Redesigning a minibinder against a Verrucomicrobiota monooxygenase

The target was a monooxygenase from Verrucomicrobiota, or possibly one domain of it.

Target sequence: MKDRLSKLNVLVVRYKYDLREDNDIIELSKNEEMLKIWSTIPGLGVKFALANPDENEYGGVYLFEDDESLEAFLASPLLKEWGEHPDVSELTFRKYQVLPDFTLKTIKPNYISGDFINDLAPKS

Starting binder: SIDEKLAEEIREDLKEALIKKGLDIVWDVVKNWNYTAEKLDDGSYKIVLKNGNAKVTVIMPSLKDRKDAVEKLAWDALGVVMVGL

In silico complex, binder last:
Amino acid sequence: MKDRLSKLNVLVVRYKYDLREDNDIIELSKNEEMLKIWSTIPGLGVKFALANPDENEYGGVYLFEDDESLEAFLASPLLKEWGEHPDVSELTFRKYQVLPDFTLKTIKPNYISGDFINDLAPKS
Amino acid sequence: SIDEKLAEEIREDLKEALIKKGLDIVWDVVKNWNYTAEKLDDGSYKIVLKNGNAKVTVIMPSLKDRKDAVEKLAWDALGVVMVGL
Repeated sequence: MKDRLSKLNVLVVRYKYDLREDNDIIELSKNEEMLKIWSTIPGLGVKFALANPDENEYGGVYLFEDDESLEAFLASPLLKEWGEHPDVSELTFRKYQVLPDFTLKTIKPNYISGDFINDLAPKS
Repeated sequence: SIDEKLAEEIREDLKEALIKKGLDIVWDVVKNWNYTAEKLDDGSYKIVLKNGNAKVTVIMPSLKDRKDAVEKLAWDALGVVMVGL
């Protein structure tokens, strides 16, 4: 577990976007075709999808298996067009590495498992 | 009134617009959604893309605004995909 944590490449994404009343973030998160996109992003192990709808703020914490996959995601047309989106503001990208000793000390015992990180991804 | 031919033409225009932007992944999400075009009483068109509770709606003021409406649909489709990811 500790050795795998030290290899994770973390991307934090944050932005403002008015989802409008046509869509509900909870219902969007259940959309099967969107879940399919998740499985096609190379090297992405899990996304902690984040929402603050009251502030029109969304984003995620993305855990990538290596830096090459993270950099490829950032350089993708998807992220380029998101940065150019006329209705998006306050878009930020921040890269981090995981500090395994601090991370493990903060996990409560009932959340620690050999496959915890690997089991966060949705099952098809 | 519902215009099924216009809806199909807009679907093909949206495909072309997304692929030109390199957004094939967004097209893969929305390609199988339901596409409708409804002419409203004021002569404008309400264009809707829908899959369950996921929805994108654009008002096209007239047929001459079709390119602008498709561009708006492309941006809104990207928006729904990125927030939903």

All structures and outcomes here were computed rather than measured, so every statement about binding is a prediction.

The first candidate combined W75Y and G84F in the binder's third helix, and predicted binding was stronger. Tyr75 kept the tryptophan's contacts with target His85 and Pro86 but gave up Glu81 and Glu84. Where binder Gly84 had only grazed target Met34, Phe84 nestled among Ile25, Leu28, Ser29, Met34 and Trp38 and made a backbone hydrogen bond to Lys47. Binder Val81 and Met82 also reached target Trp38. Filling this largely nonpolar pocket probably explained the gain, although neither substitution was tried alone. Both were carried forward.

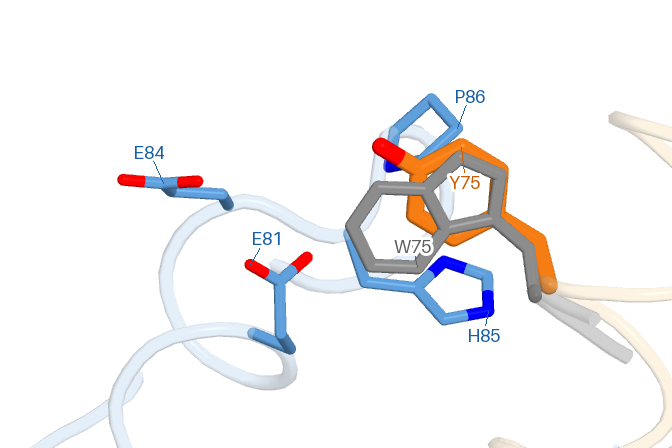
W75Y, with the old side chain in gray, the new one in orange, and target Glu81, Glu84, His85 and Pro86 in blue. Throughout, dashed lines are the polar contacts of just the one model drawn; the description keeps to bonds found in a majority of the models.

V83T, in the same helix, ranked lower than the running best and was dropped. Valine had lain against target Tyr17, Leu19, Ile25 and Tyr58, with a backbone hydrogen bond to Tyr15. Threonine touched only Leu19 and Leu28. The two side chains have similar shapes, which suggests that the hydroxyl was poorly suited to these hydrophobic surroundings.

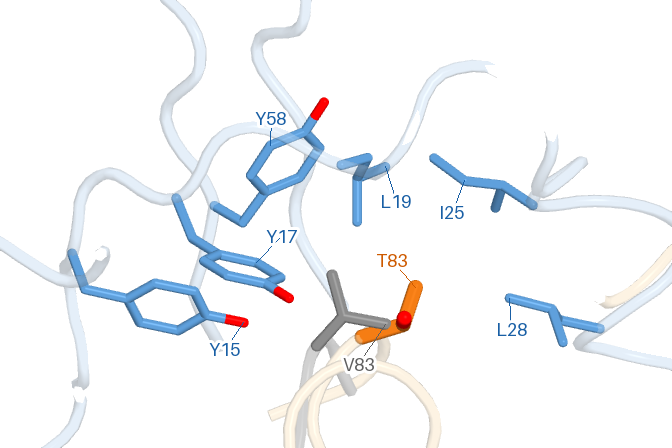
V83T beside target Tyr15, Tyr17, Leu19, Ile25, Leu28 and Tyr58.

With V29F, in the second helix, predicted binding was improved. In the running best, valine had reached only target Ile37, whereas phenylalanine also covered Asn31, Glu33 and Met34. The broad ring presumably buried more surface, outweighing the contacts that binder Val80 and Val81 lost with target Met34. This candidate became the running best.

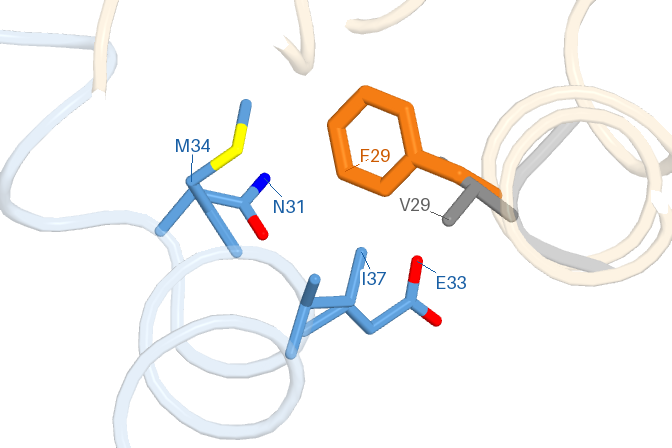
V29F beside target Asn31, Glu33, Met34 and Ile37.

E8R in the first helix and P61K in a loop together left predicted binding essentially unchanged. Neither position touched the target consistently before or after, so the added positive charge apparently found no partner. The pair was not kept.

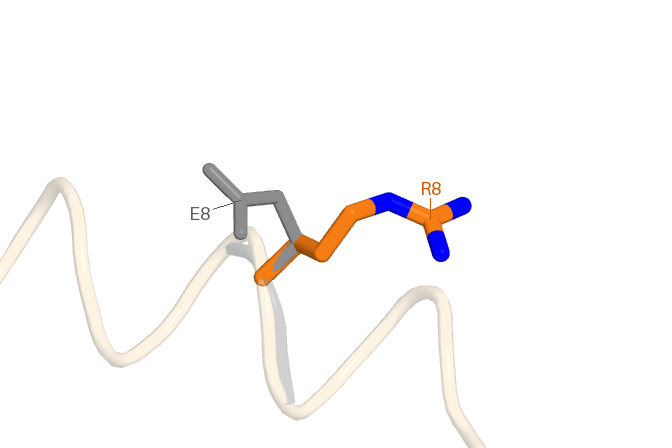
E8R, with no target residue near enough to draw.

The loop substitution D65A was predicted to be harmless, ranking about level with the running best. Neither aspartate nor alanine made lasting contact with the target, and Asp65 was retained.

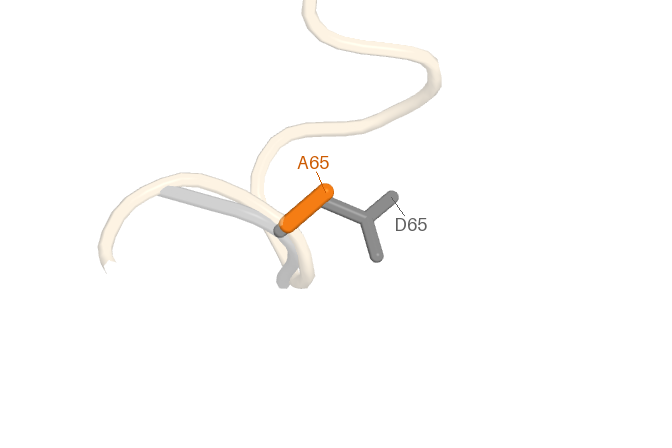
D65A, with no target residue within drawing range.

I19K, in the first helix, made little difference to predicted binding. It exchanged a hydrophobic side chain for a charged one, but neither engaged the target steadily. The running best stayed as it was.

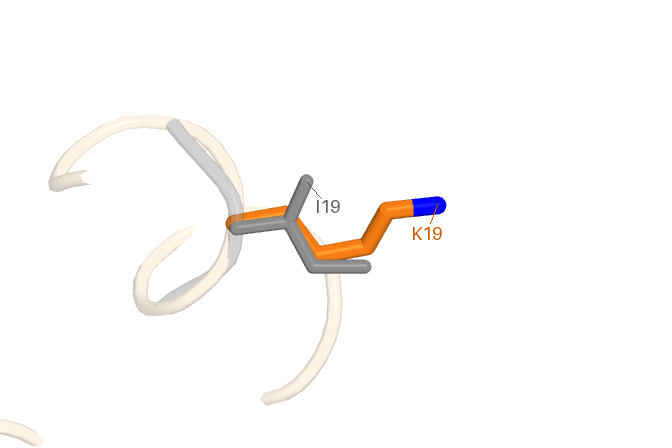
I19K, with no target residue close enough to appear.

Pairing L78R with M82I in the third helix made predicted binding much weaker. Binder Leu78 had rested on target Glu81, Trp82 and His85. Arginine instead lay against Leu78 and Trp82 of the target and hydrogen bonded to the backbone of its Pro77, Leu78 and Lys80. Ile82 lost methionine's contacts with target Trp38 and Leu79 and its backbone hydrogen bond to Tyr15. The salt bridge from binder Lys21 to target Glu81 also disappeared. New polar contacts seemingly could not repay these losses, though the blame could not be divided between the substitutions. Both were discarded.

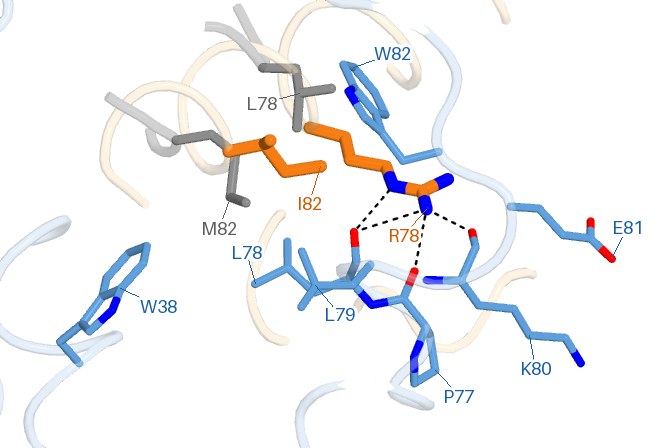
L78R and M82I among target Trp38, Pro77, Leu78, Leu79, Lys80, Glu81 and Trp82.

F84K ranked far lower and was rejected. Lysine still touched target Ile25, Leu28 and Met34, but the ring's packing against Ser29 and Trp38 was gone, and the backbone hydrogen bond moved from Lys47 to Trp38. Binder Val81 and Val83 lost backbone hydrogen bonds as well. A flexible, charged chain was probably a poor replacement for a flat ring in a nonpolar pocket.

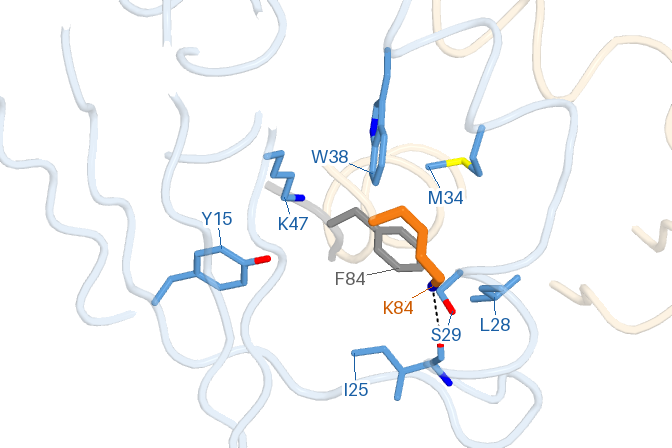
F84K among target Ile25, Leu28, Ser29, Met34, Trp38 and Lys47.

Predicted binding was greatly reduced by M82L. Leucine preserved the backbone hydrogen bond to target Tyr15 and the packing against Trp38, Leu78 and Trp82, but missed Leu79, as isoleucine had. Binder Leu78 also lost target His85. Methionine's longer, unbranched chain may reach where branched ones cannot, although the contact changes were modest for so large a drop. Met82 stayed.

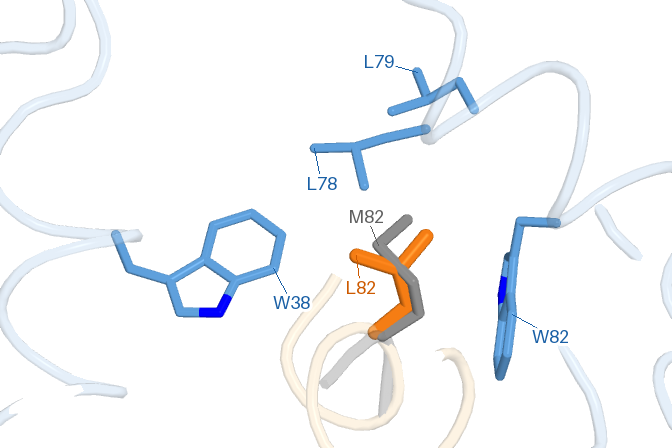
M82L beside target Trp38, Leu78, Leu79 and Trp82.

V81L in the third helix, together with L85W at the binder's C terminus, was predicted to be very harmful. Leu81 kept valine's contacts and added packing against target Trp38. Binder Leu85 had been surrounded by target Val13, Tyr15, Trp38, Phe73, Leu79, Trp82 and Phe93. Tryptophan gained Leu74 but no longer packed against Tyr15, Trp82 or Phe93. The indole may have been too bulky for this aromatic pocket, but its effect was not separated from that of V81L. Neither was adopted.

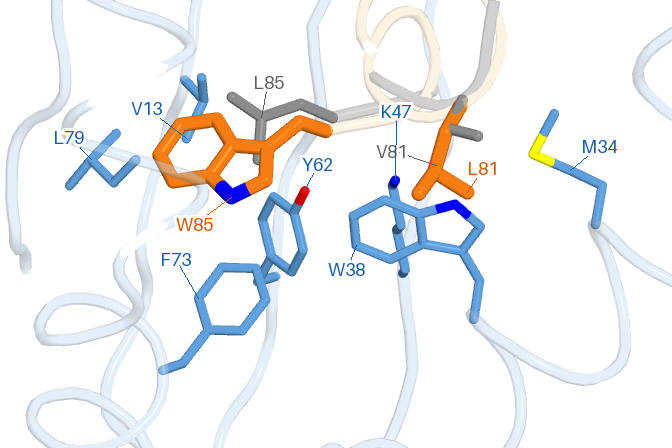
V81L and L85W among target Val13, Met34, Trp38, Lys47, Tyr62, Phe73 and Leu79.

A candidate carrying the loop substitution G22I along with F84L ranked far lower and was set aside. Position 22 merely brushed target Pro77 with either residue. Leu84 kept most of phenylalanine's contacts but, like lysine, did not pack against target Trp38. That pattern suggests the ring mattered, although replacing a loop glycine can also strain a backbone and may have contributed.

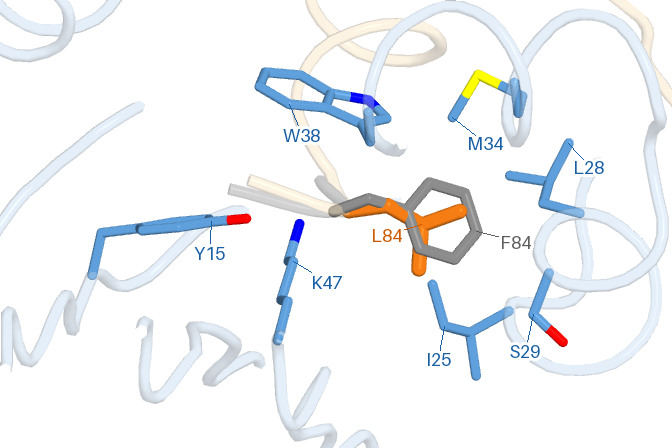
F84L among target Ile25, Leu28, Ser29, Met34, Trp38 and Lys47.

Predicted binding was weaker with L23M in a loop and G79A in the third helix. Met23 touched target Leu78 and Glu81, just as leucine had. Gly79 had only skimmed target Tyr17, Trp82 and His85, while alanine pressed against Tyr17 and Trp82, and binder Leu78 lost target His85. Even a methyl group may have nudged the helix, though the methionine could also have been responsible. The pair was dropped.

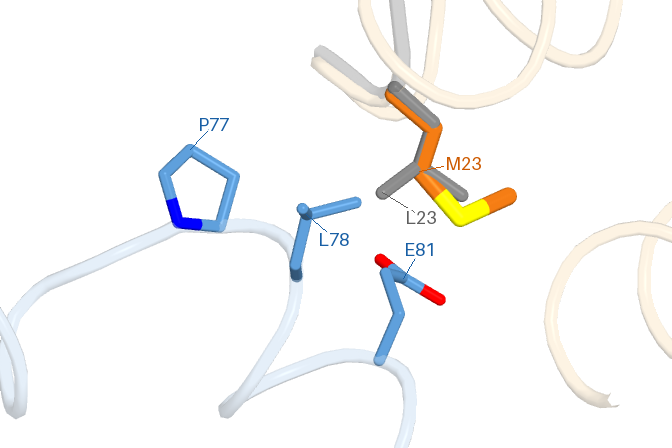
L23M beside target Pro77, Leu78 and Glu81.

L78F reduced predicted binding and was not kept. Phenylalanine met the same target residues as leucine: Glu81, Trp82 and His85. However, binder Lys21 lost its salt bridge to target Glu81, and binder Leu23 lost target Leu78. The larger ring plausibly disturbed these neighbors without gaining a partner of its own.

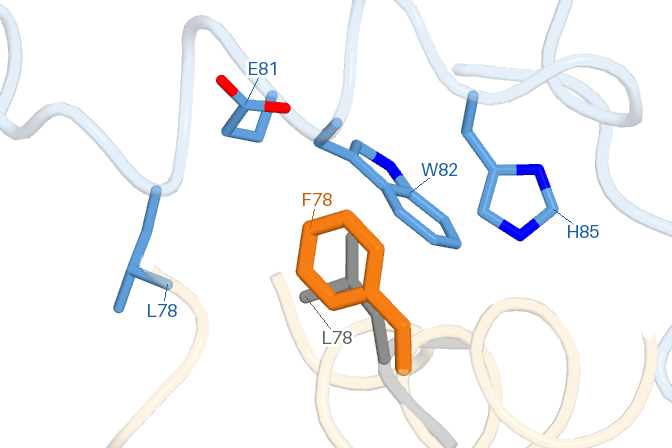
L78F beside target Leu78, Glu81, Trp82 and His85.

After K55A, in the third strand, predicted binding was about the same. Alanine preserved both the packing against target Asp22 and the backbone hydrogen bond to Asn23, so lysine's charged tip appeared dispensable. The running best kept Lys55.

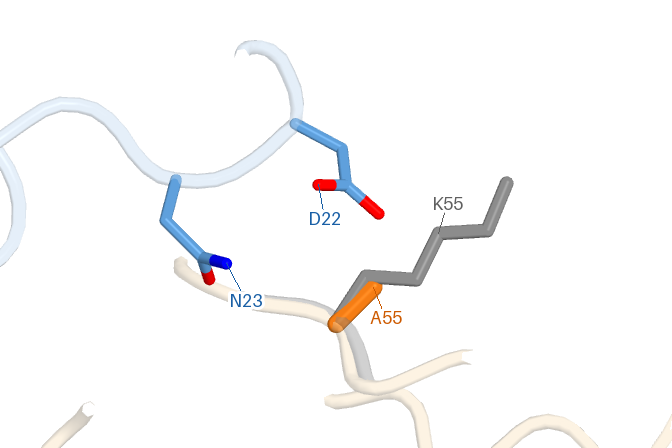
K55A beside target Asp22 and Asn23.

G79I ranked far lower and was rejected. The complex could not be modeled reliably, so isoleucine's contacts were unknown. Glycine had sat close to target Tyr17, Trp82 and His85, and a branched side chain probably had no room there, consistent with the earlier alanine candidate.

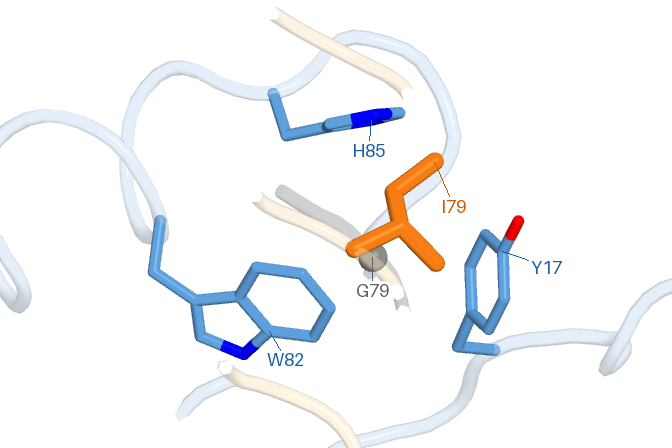
G79I with target Tyr17, Trp82 and His85.

Combining L78M with L85P gave much weaker predicted binding. Met78 kept target Glu81 and Trp82 but lost His85. Pro85 left the aromatic pocket for target Ser29 and Ala49, and binder positions 83 and 85 both lost their backbone hydrogen bonds to target Tyr15. Proline restricts the backbone and lacks an amide hydrogen, making it the likelier cause, though it was not tried alone. Neither substitution was kept.

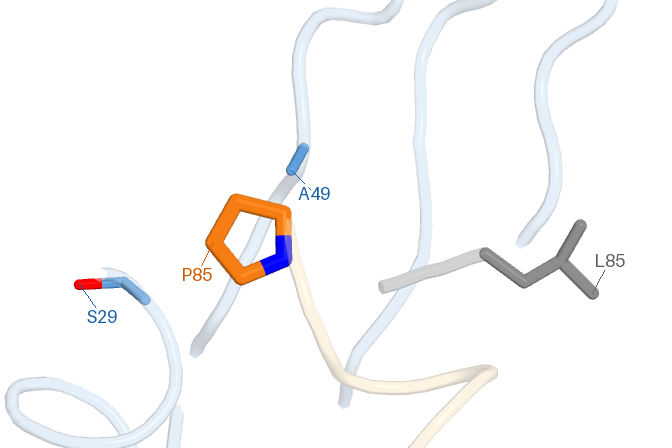
L85P, with the old binder laid onto the new pose, beside target Ser29 and Ala49.

The best design overall carried W75Y, G84F and V29F. It ranked far higher than the start, and its interface was predicted with confidence.

Final binder: SIDEKLAEEIREDLKEALIKKGLDIVWDFVKNWNYTAEKLDDGSYKIVLKNGNAKVTVIMPSLKDRKDAVEKLAYDALGVVMVFL

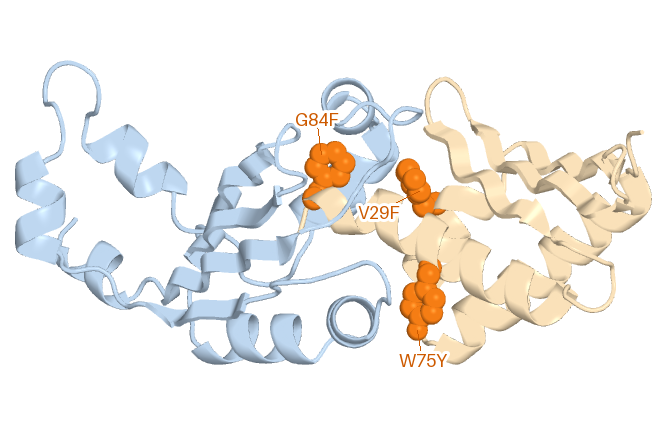
The whole final complex, with the target in pale blue, the binder in pale orange, and side chains that differ from the start as orange spheres.

For this target, the predictions favored closely fitted hydrophobic side chains along the binder's third helix and tail: leucine at 78, methionine at 82, valine at 83, phenylalanine at 84 and leucine at 85, with glycine leaving room at 79. Backbone hydrogen bonds to target Tyr15, Trp38 and Lys47 accompanied this packing. Binder Phe29 widened the interface, while Tyr75 rested on target His85 and Pro86. Binder Lys21 and Asp76 formed salt bridges to target Glu81 and Arg20, respectively, though neither was tested directly.

The predictions argued against polar or charged groups at 83 and 84, a branched chain at 82, and added bulk at 78 or 79. Paired substitutions also cast doubt on leucine at 84 and on tryptophan or proline at 85. The substitutions tried at 8, 19, 55, 61 and 65 were tolerated but brought no predicted gain.